# Nanobody variants against an XRE family transcriptional regulator

The target is an XRE family transcriptional regulator from Alphaproteobacteria.

Target sequence: MSGRGRLAWNLRLLRGARGLSQETLAVDAGVAAPYLSGIERGVRNPTVDVLDRLAGALGVEIDALLRAPDADDTPPMPLRAGRKPGRPRTPKAGYTG

Starting nanobody, numbered sequentially along the chain: EVQLVESGGGLVQPGRSLTLSCAASGFTVRKNNVGWYRQAPGKQRELVALIVRYTPLYADSVKGRFTISRDNAKNSIYLQMNSLRPEDTALYYCAKTKKGANMFNTSNVDYWGQGTQVTVSS

All structures and outcomes here are predictions from a model, plausible but untested by experiment.

## CDR2 and its neighbouring loops

What does Y54Q do in the binder's CDR2?

Prediction: Computed binding is about unchanged, so the starting design remains the current lead. Gln54 still rests against target Arg67 but loses tyrosine's packing and hydrogen bond with target Asp70, suggesting that these add little in this setting.

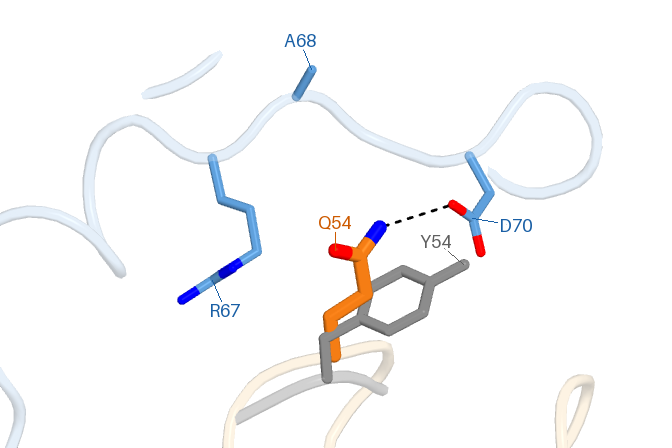
Y54Q is shown with the old side chain gray, the new one orange, and target Arg67 and Asp70 blue. In every panel, a dashed line is a polar contact in that particular model; some don't hold up in repeat predictions, and the text doesn't count them.

How does K31H/R53Y/M103Y, spanning all three CDRs, fare?

Prediction: The calculation strongly disfavors it. Binder Lys31 only grazes the target, whereas Arg53 forms a salt bridge with target Asp73 and Met103 lies against target Ala17 and Arg18. The variant cannot be placed reliably, and no single replacement can be blamed.

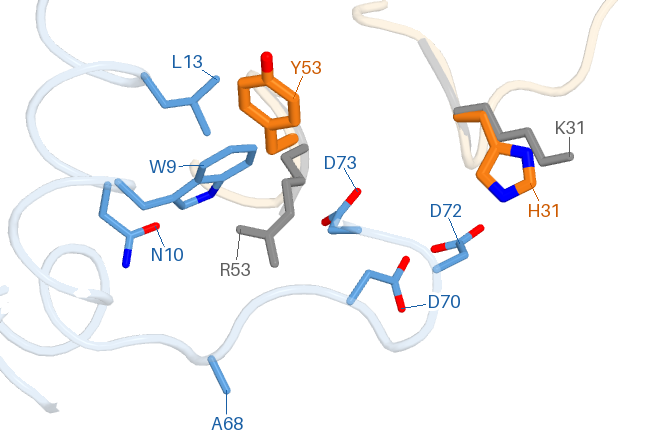
R53Y and K31H are overlaid on the earlier pose near target Leu13, Asp72 and Asp73.

What about R53I alone?

Prediction: Predicted binding is essentially unchanged, and the current lead stays. Ile53 keeps contact with target Leu13 but gives up Ala68, Pro69 and the Asp73 salt bridge. Binder Tyr54 trades its hydrogen bond to target Asp70 for packing against Trp9. A charge at position 53 appears dispensable.

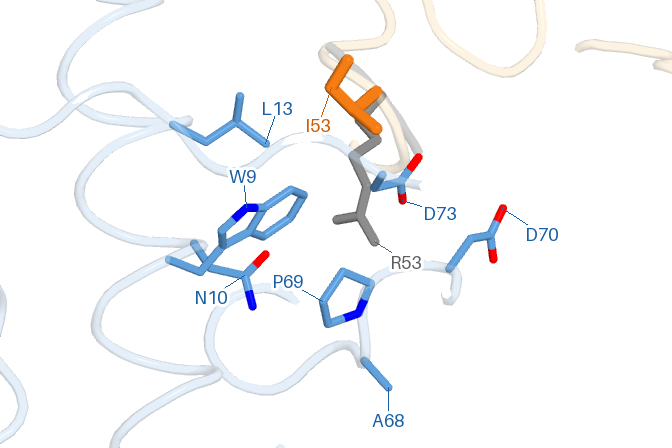
R53I appears beside target Leu13, Pro69 and Asp73.

What follows from R30L/L57V/F104Y?

Prediction: Computed binding goes down sharply. In the current lead, binder Arg30, Leu57 and Phe104 meet target Asp70, Leu14 and Arg18, respectively. Leucine cannot reproduce the first of these, a salt bridge, but without a dependable structure the cause stays open.

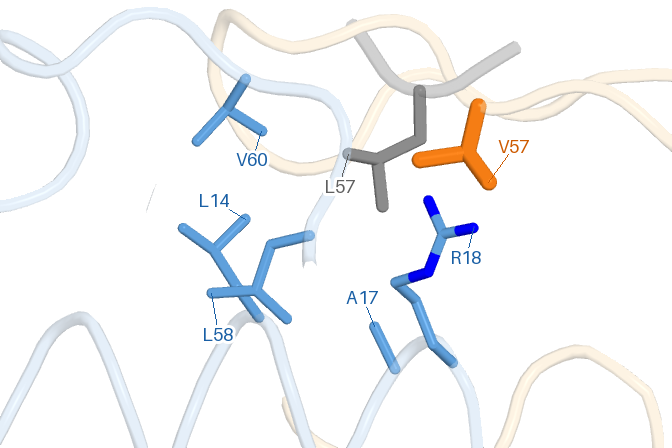
L57V is drawn with target Leu14, Arg18 and Val60.

How does CDR2 respond to V52K/R53W/Y58W?

Prediction: Predicted binding is greatly reduced, with no trustworthy placement. Binder Val52 nestles against target Leu13 and Ala17, a nonpolar spot likely to suit lysine poorly. Either tryptophan could also contribute, although binder Tyr58 hardly reaches the target.

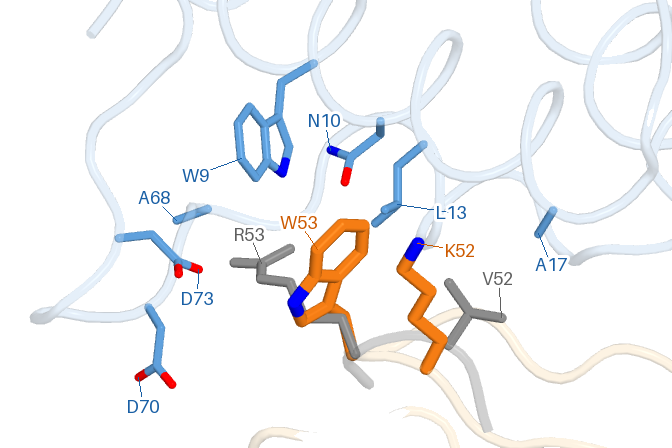
R53W and V52K are superimposed on the earlier pose beside target Leu13, Ala17 and Asp73.

## CDR2 and CDR3 around the target helix

What happens with M103W in CDR3?

Prediction: This trial is heavily disfavored by the calculation. Binder Met103 makes a backbone-to-backbone hydrogen bond with target Ala17 and fits against Ala17 and Arg18. A rigid indole may be too bulky to replace flexible methionine, though the variant's structure is too uncertain to confirm this.

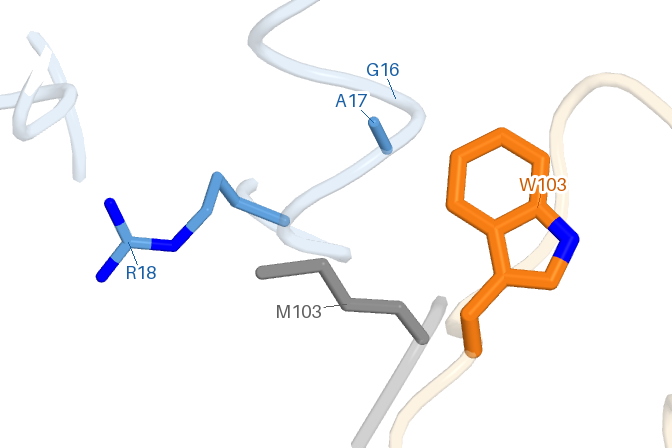
M103W is shown with target Gly16, Ala17 and Arg18.

Where does R53Q rank?

Prediction: Computed binding goes up, making this the current lead. Gln53 stays against target Leu13 and hydrogen-bonds to Asp73 in place of the salt bridge, while the Ala68 and Pro69 contacts disappear. Glutamine may fit more easily than arginine while supplying a polar link that isoleucine cannot.

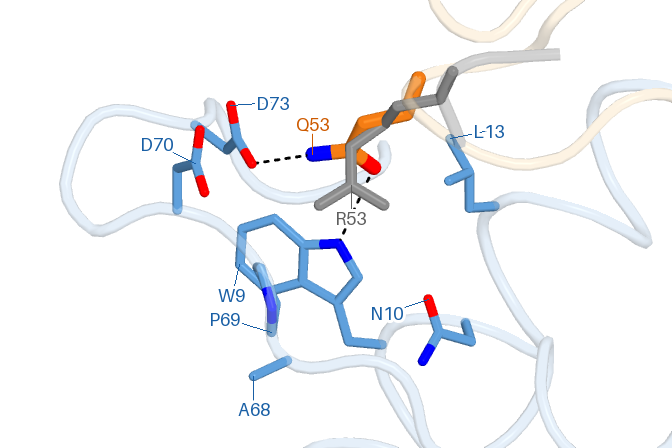
R53Q appears among target Trp9, Leu13 and Asp73.

With Gln53 carried forward, what does V52S/T55F/A101Q do?

Prediction: Predicted binding is much reduced, and the model finds no convincing arrangement. Binder Val52 and Thr55 cover target Leu13, Leu14, Ala17, Val60 and Ala64, while binder Ala101 is peripheral. Serine may cover this nonpolar patch poorly and phenylalanine may crowd it, but the effects are not separated.

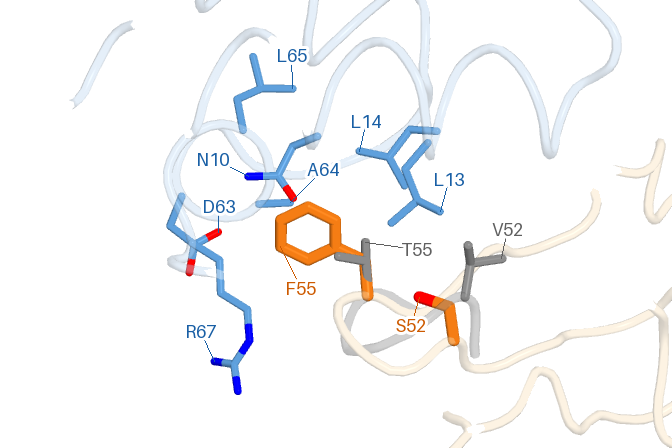
T55F and V52S are laid onto the earlier pose near target Leu13, Leu14 and Ala64.

What is the effect of G100N in CDR3?

Prediction: Computed binding goes up markedly, and Asn100 joins the current lead. Glycine merely brushes target Gly16, whereas asparagine hydrogen-bonds to the backbone of target Pro75 and packs against Pro76 and Met77. Binder Gln53 and Lys99 also gain hydrogen bonds to target Thr74. Securing this loop apparently outweighs binder Thr55's lost contact with target Ala64.

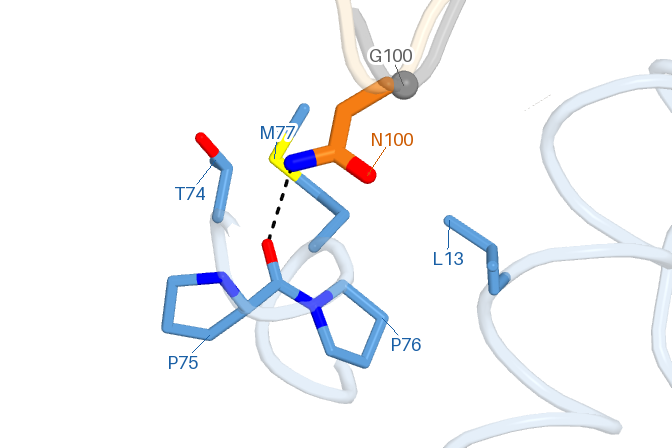
G100N is drawn beside target Thr74, Pro75, Pro76 and Met77.

How does V52L compare?

Prediction: The calculation disfavors it by a wide margin. Leu52 touches target Leu13 and Ala17 as valine does, but binder Tyr54 shifts its packing from target Asp73 to Asp70 and loses the Asp73 hydrogen bond. Binder Thr55 also leaves target Val60. The extra carbon may nudge CDR2 out of position.

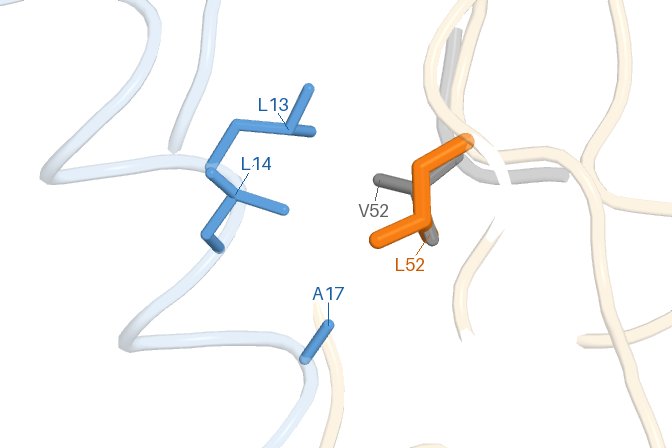
V52L is shown near target Leu13 and Ala17, with the old binder overlaid on the new pose.

What comes of T55S/L57D/A101S?

Prediction: Computed binding goes down steeply, leaving the structure uncertain. Binder Thr55 and Leu57 both lean on target Leu14, so trimming one and charging the other could spoil hydrophobic packing. A contribution from the peripheral A101S cannot be excluded.

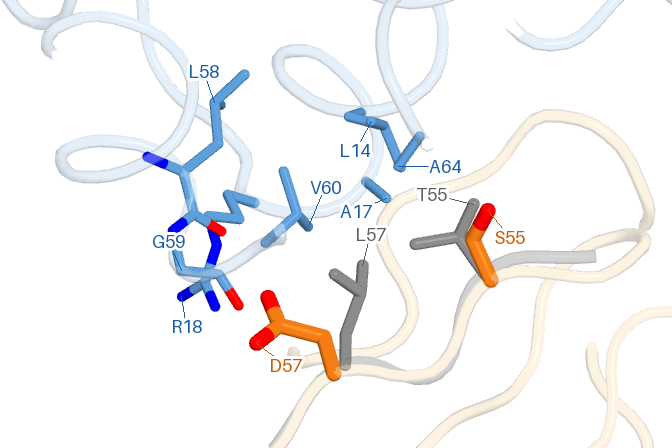
L57D and T55S are placed on the earlier pose beside target Leu14 and Val60.

And Y54W/N100F/M103S?

Prediction: Predicted binding is severely reduced, and no reliable complex emerges. All three binder positions are engaged in the current lead: Tyr54 with target Asp70 and Asp73, Asn100 with the target's Pro75 backbone, and Met103 with target Ala17 and Arg18. Disturbing any of them might account for the drop.

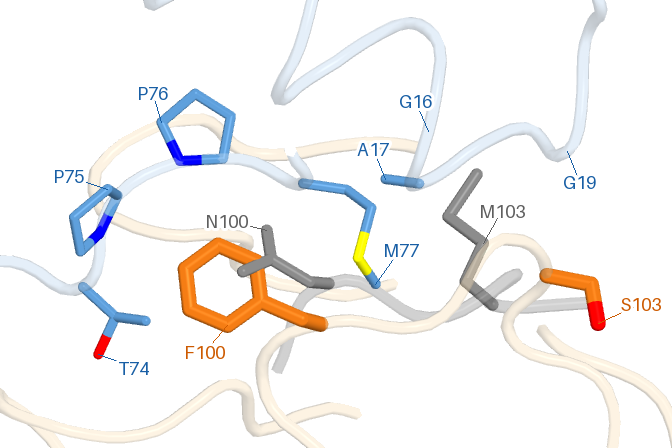
N100F and M103S are overlaid on the earlier pose near target Ala17, Pro75 and Met77.

What does Q53R/M103A/T106V change?

Prediction: Computed binding goes far down. Arg53 regains the salt bridge to target Asp73 but lacks glutamine's hydrogen bonds to Trp9 and Thr74. Ala103 keeps the backbone bond to target Ala17 yet no longer reaches Arg18. Binder Tyr54 and Leu57 also lose target Asp73 and Leu14, respectively, while position 106 makes no lasting contact either way. Together, the losses seem to outweigh some new CDR2 packing.

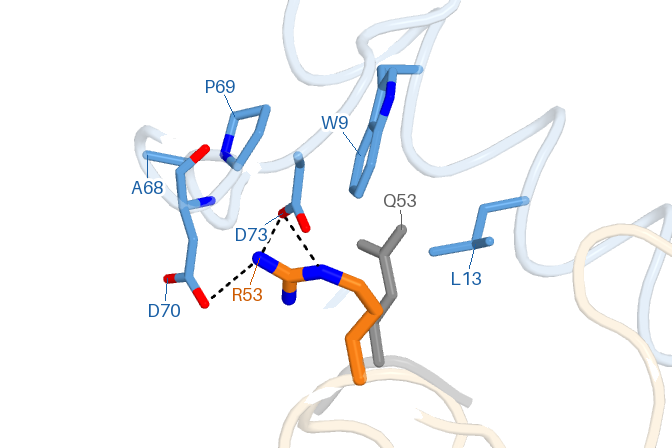
Q53R appears with target Trp9, Leu13 and Asp73, the old binder superimposed on the new pose.

## The target's charged side chains

How does F104R in CDR3 fare?

Prediction: It is strongly disfavored by the calculation. Binder Phe104 lies against target Arg18, whereas arginine scarcely meets it, plausibly because like charges repel and the aromatic face is gone. Binder Met103 also loses target Arg18, and binder Tyr54 loses target Asp73.

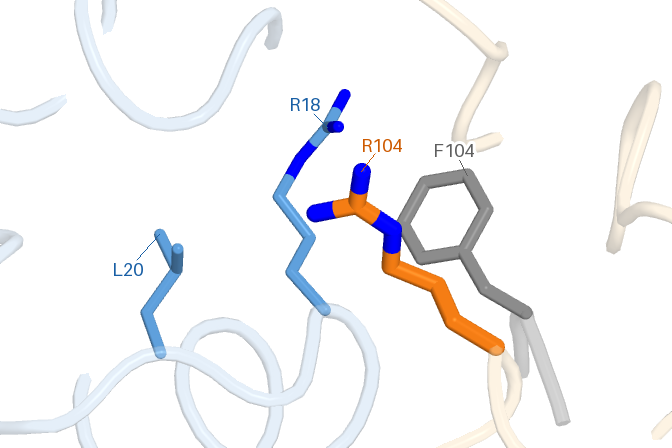
F104R is drawn with target Arg18 and Leu20.

What about R30V in CDR1?

Prediction: Predicted binding is greatly reduced. Binder Arg30 forms salt bridges with target Asp70 and Asp72, while valine finds no stable partner. Binder Tyr54 lets go of target Asp73, and binder Gln53 switches a hydrogen bond from target Thr74 to Asp73, suggesting a wider disturbance along this loop.

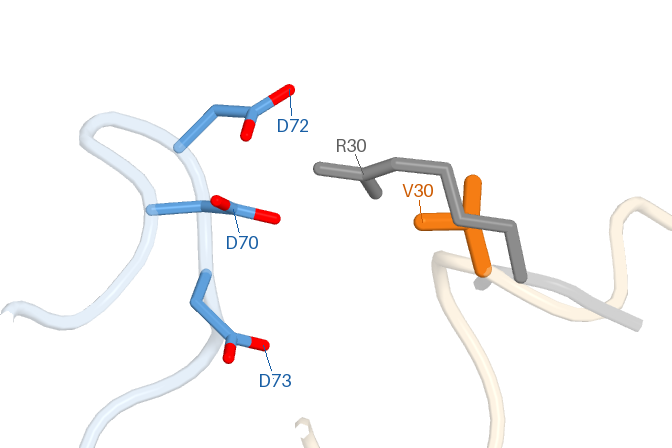
R30V is shown near target Asp70, Asp72 and Asp73.

Where does Q53R/Y54H/F104S rank?

Prediction: Computed binding goes down substantially, and the binder shifts. Arg53 pairs with target Asp70 and Asp73, but His54 lacks tyrosine's Asp73 contacts and Ser104 leaves target Arg18. Binder Lys99 and Asn100 lose their hydrogen bonds to target Thr74 and Pro75. The added salt bridges apparently cannot compensate.

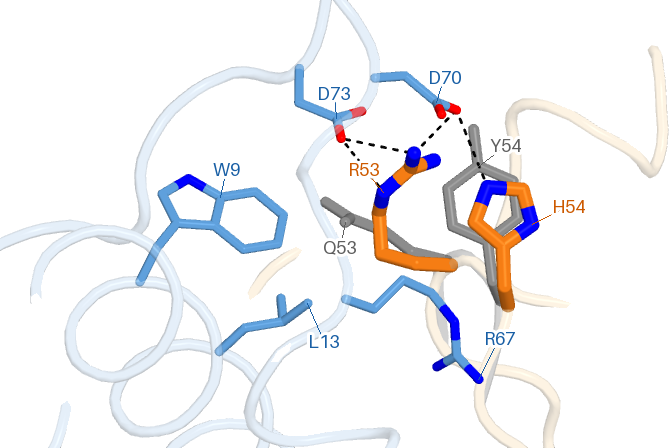
Q53R and Y54H appear near target Arg67, Asp70 and Asp73, with the old binder laid onto the new pose.

What happens with R30N/Y54H/N105D?

Prediction: Predicted binding is improved, and all three replacements enter the current lead. His54 preserves packing against target Arg67 and hydrogen bonds to Asp70 and Asp73. Asn30 gives up both salt bridges, position 105 has no persistent contact before or after, and binder Thr55 loses target Val60. These contacts do not explain the gain, and no replacement can be credited alone.

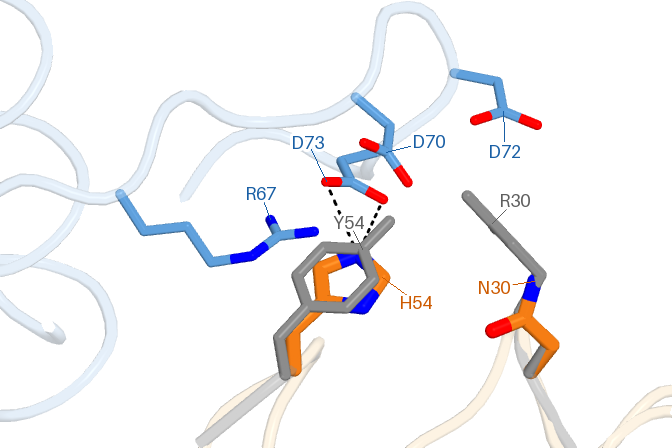
Y54H and R30N are drawn with target Arg67, Asp70, Asp72 and Asp73.

## The whole interface

The best design overall carries R30N/R53Q/Y54H/G100N/N105D. Its interface is confidently modelled, and its predicted binding is far better than that of the start.

Final sequence: EVQLVESGGGLVQPGRSLTLSCAASGFTVNKNNVGWYRQAPGKQRELVALIVQHTPLYADSVKGRFTISRDNAKNSIYLQMNSLRPEDTALYYCAKTKKNANMFDTSNVDYWGQGTQVTVSS

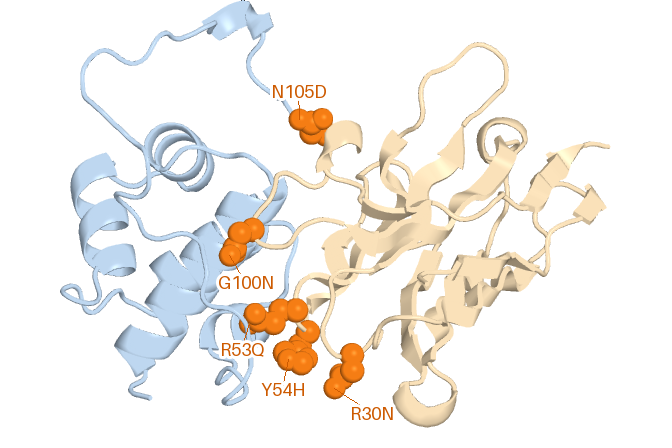
The final complex shows the target in pale blue, the binder in pale orange, and side chains that differ from the start as orange spheres.

Against the target helix bearing Leu13, Leu14, Ala17 and Arg18, the predictions favor closely fitted, largely nonpolar binder residues: compact Val52 and Thr55, Leu57, flexible Met103 and aromatic Phe104. Along the target loop from Asp70 to Met77, they favor hydrogen-bonding partners: binder Gln53, Lys99, especially Asn100, and histidine or tyrosine at 54, positioned to reach both target Asp70 and Asp73.

The clearest binder replacements to avoid, each disfavored alone, are the larger leucine at 52, bulky tryptophan at 103, positively charged arginine at 104 and valine at 30. Position 30 accepts asparagine in combination, so polarity may matter more there than a salt bridge. Charges at 52 or 57 and aromatic rings at 53, 55 or 100 are also disfavored by the calculation, though they appear only alongside other replacements.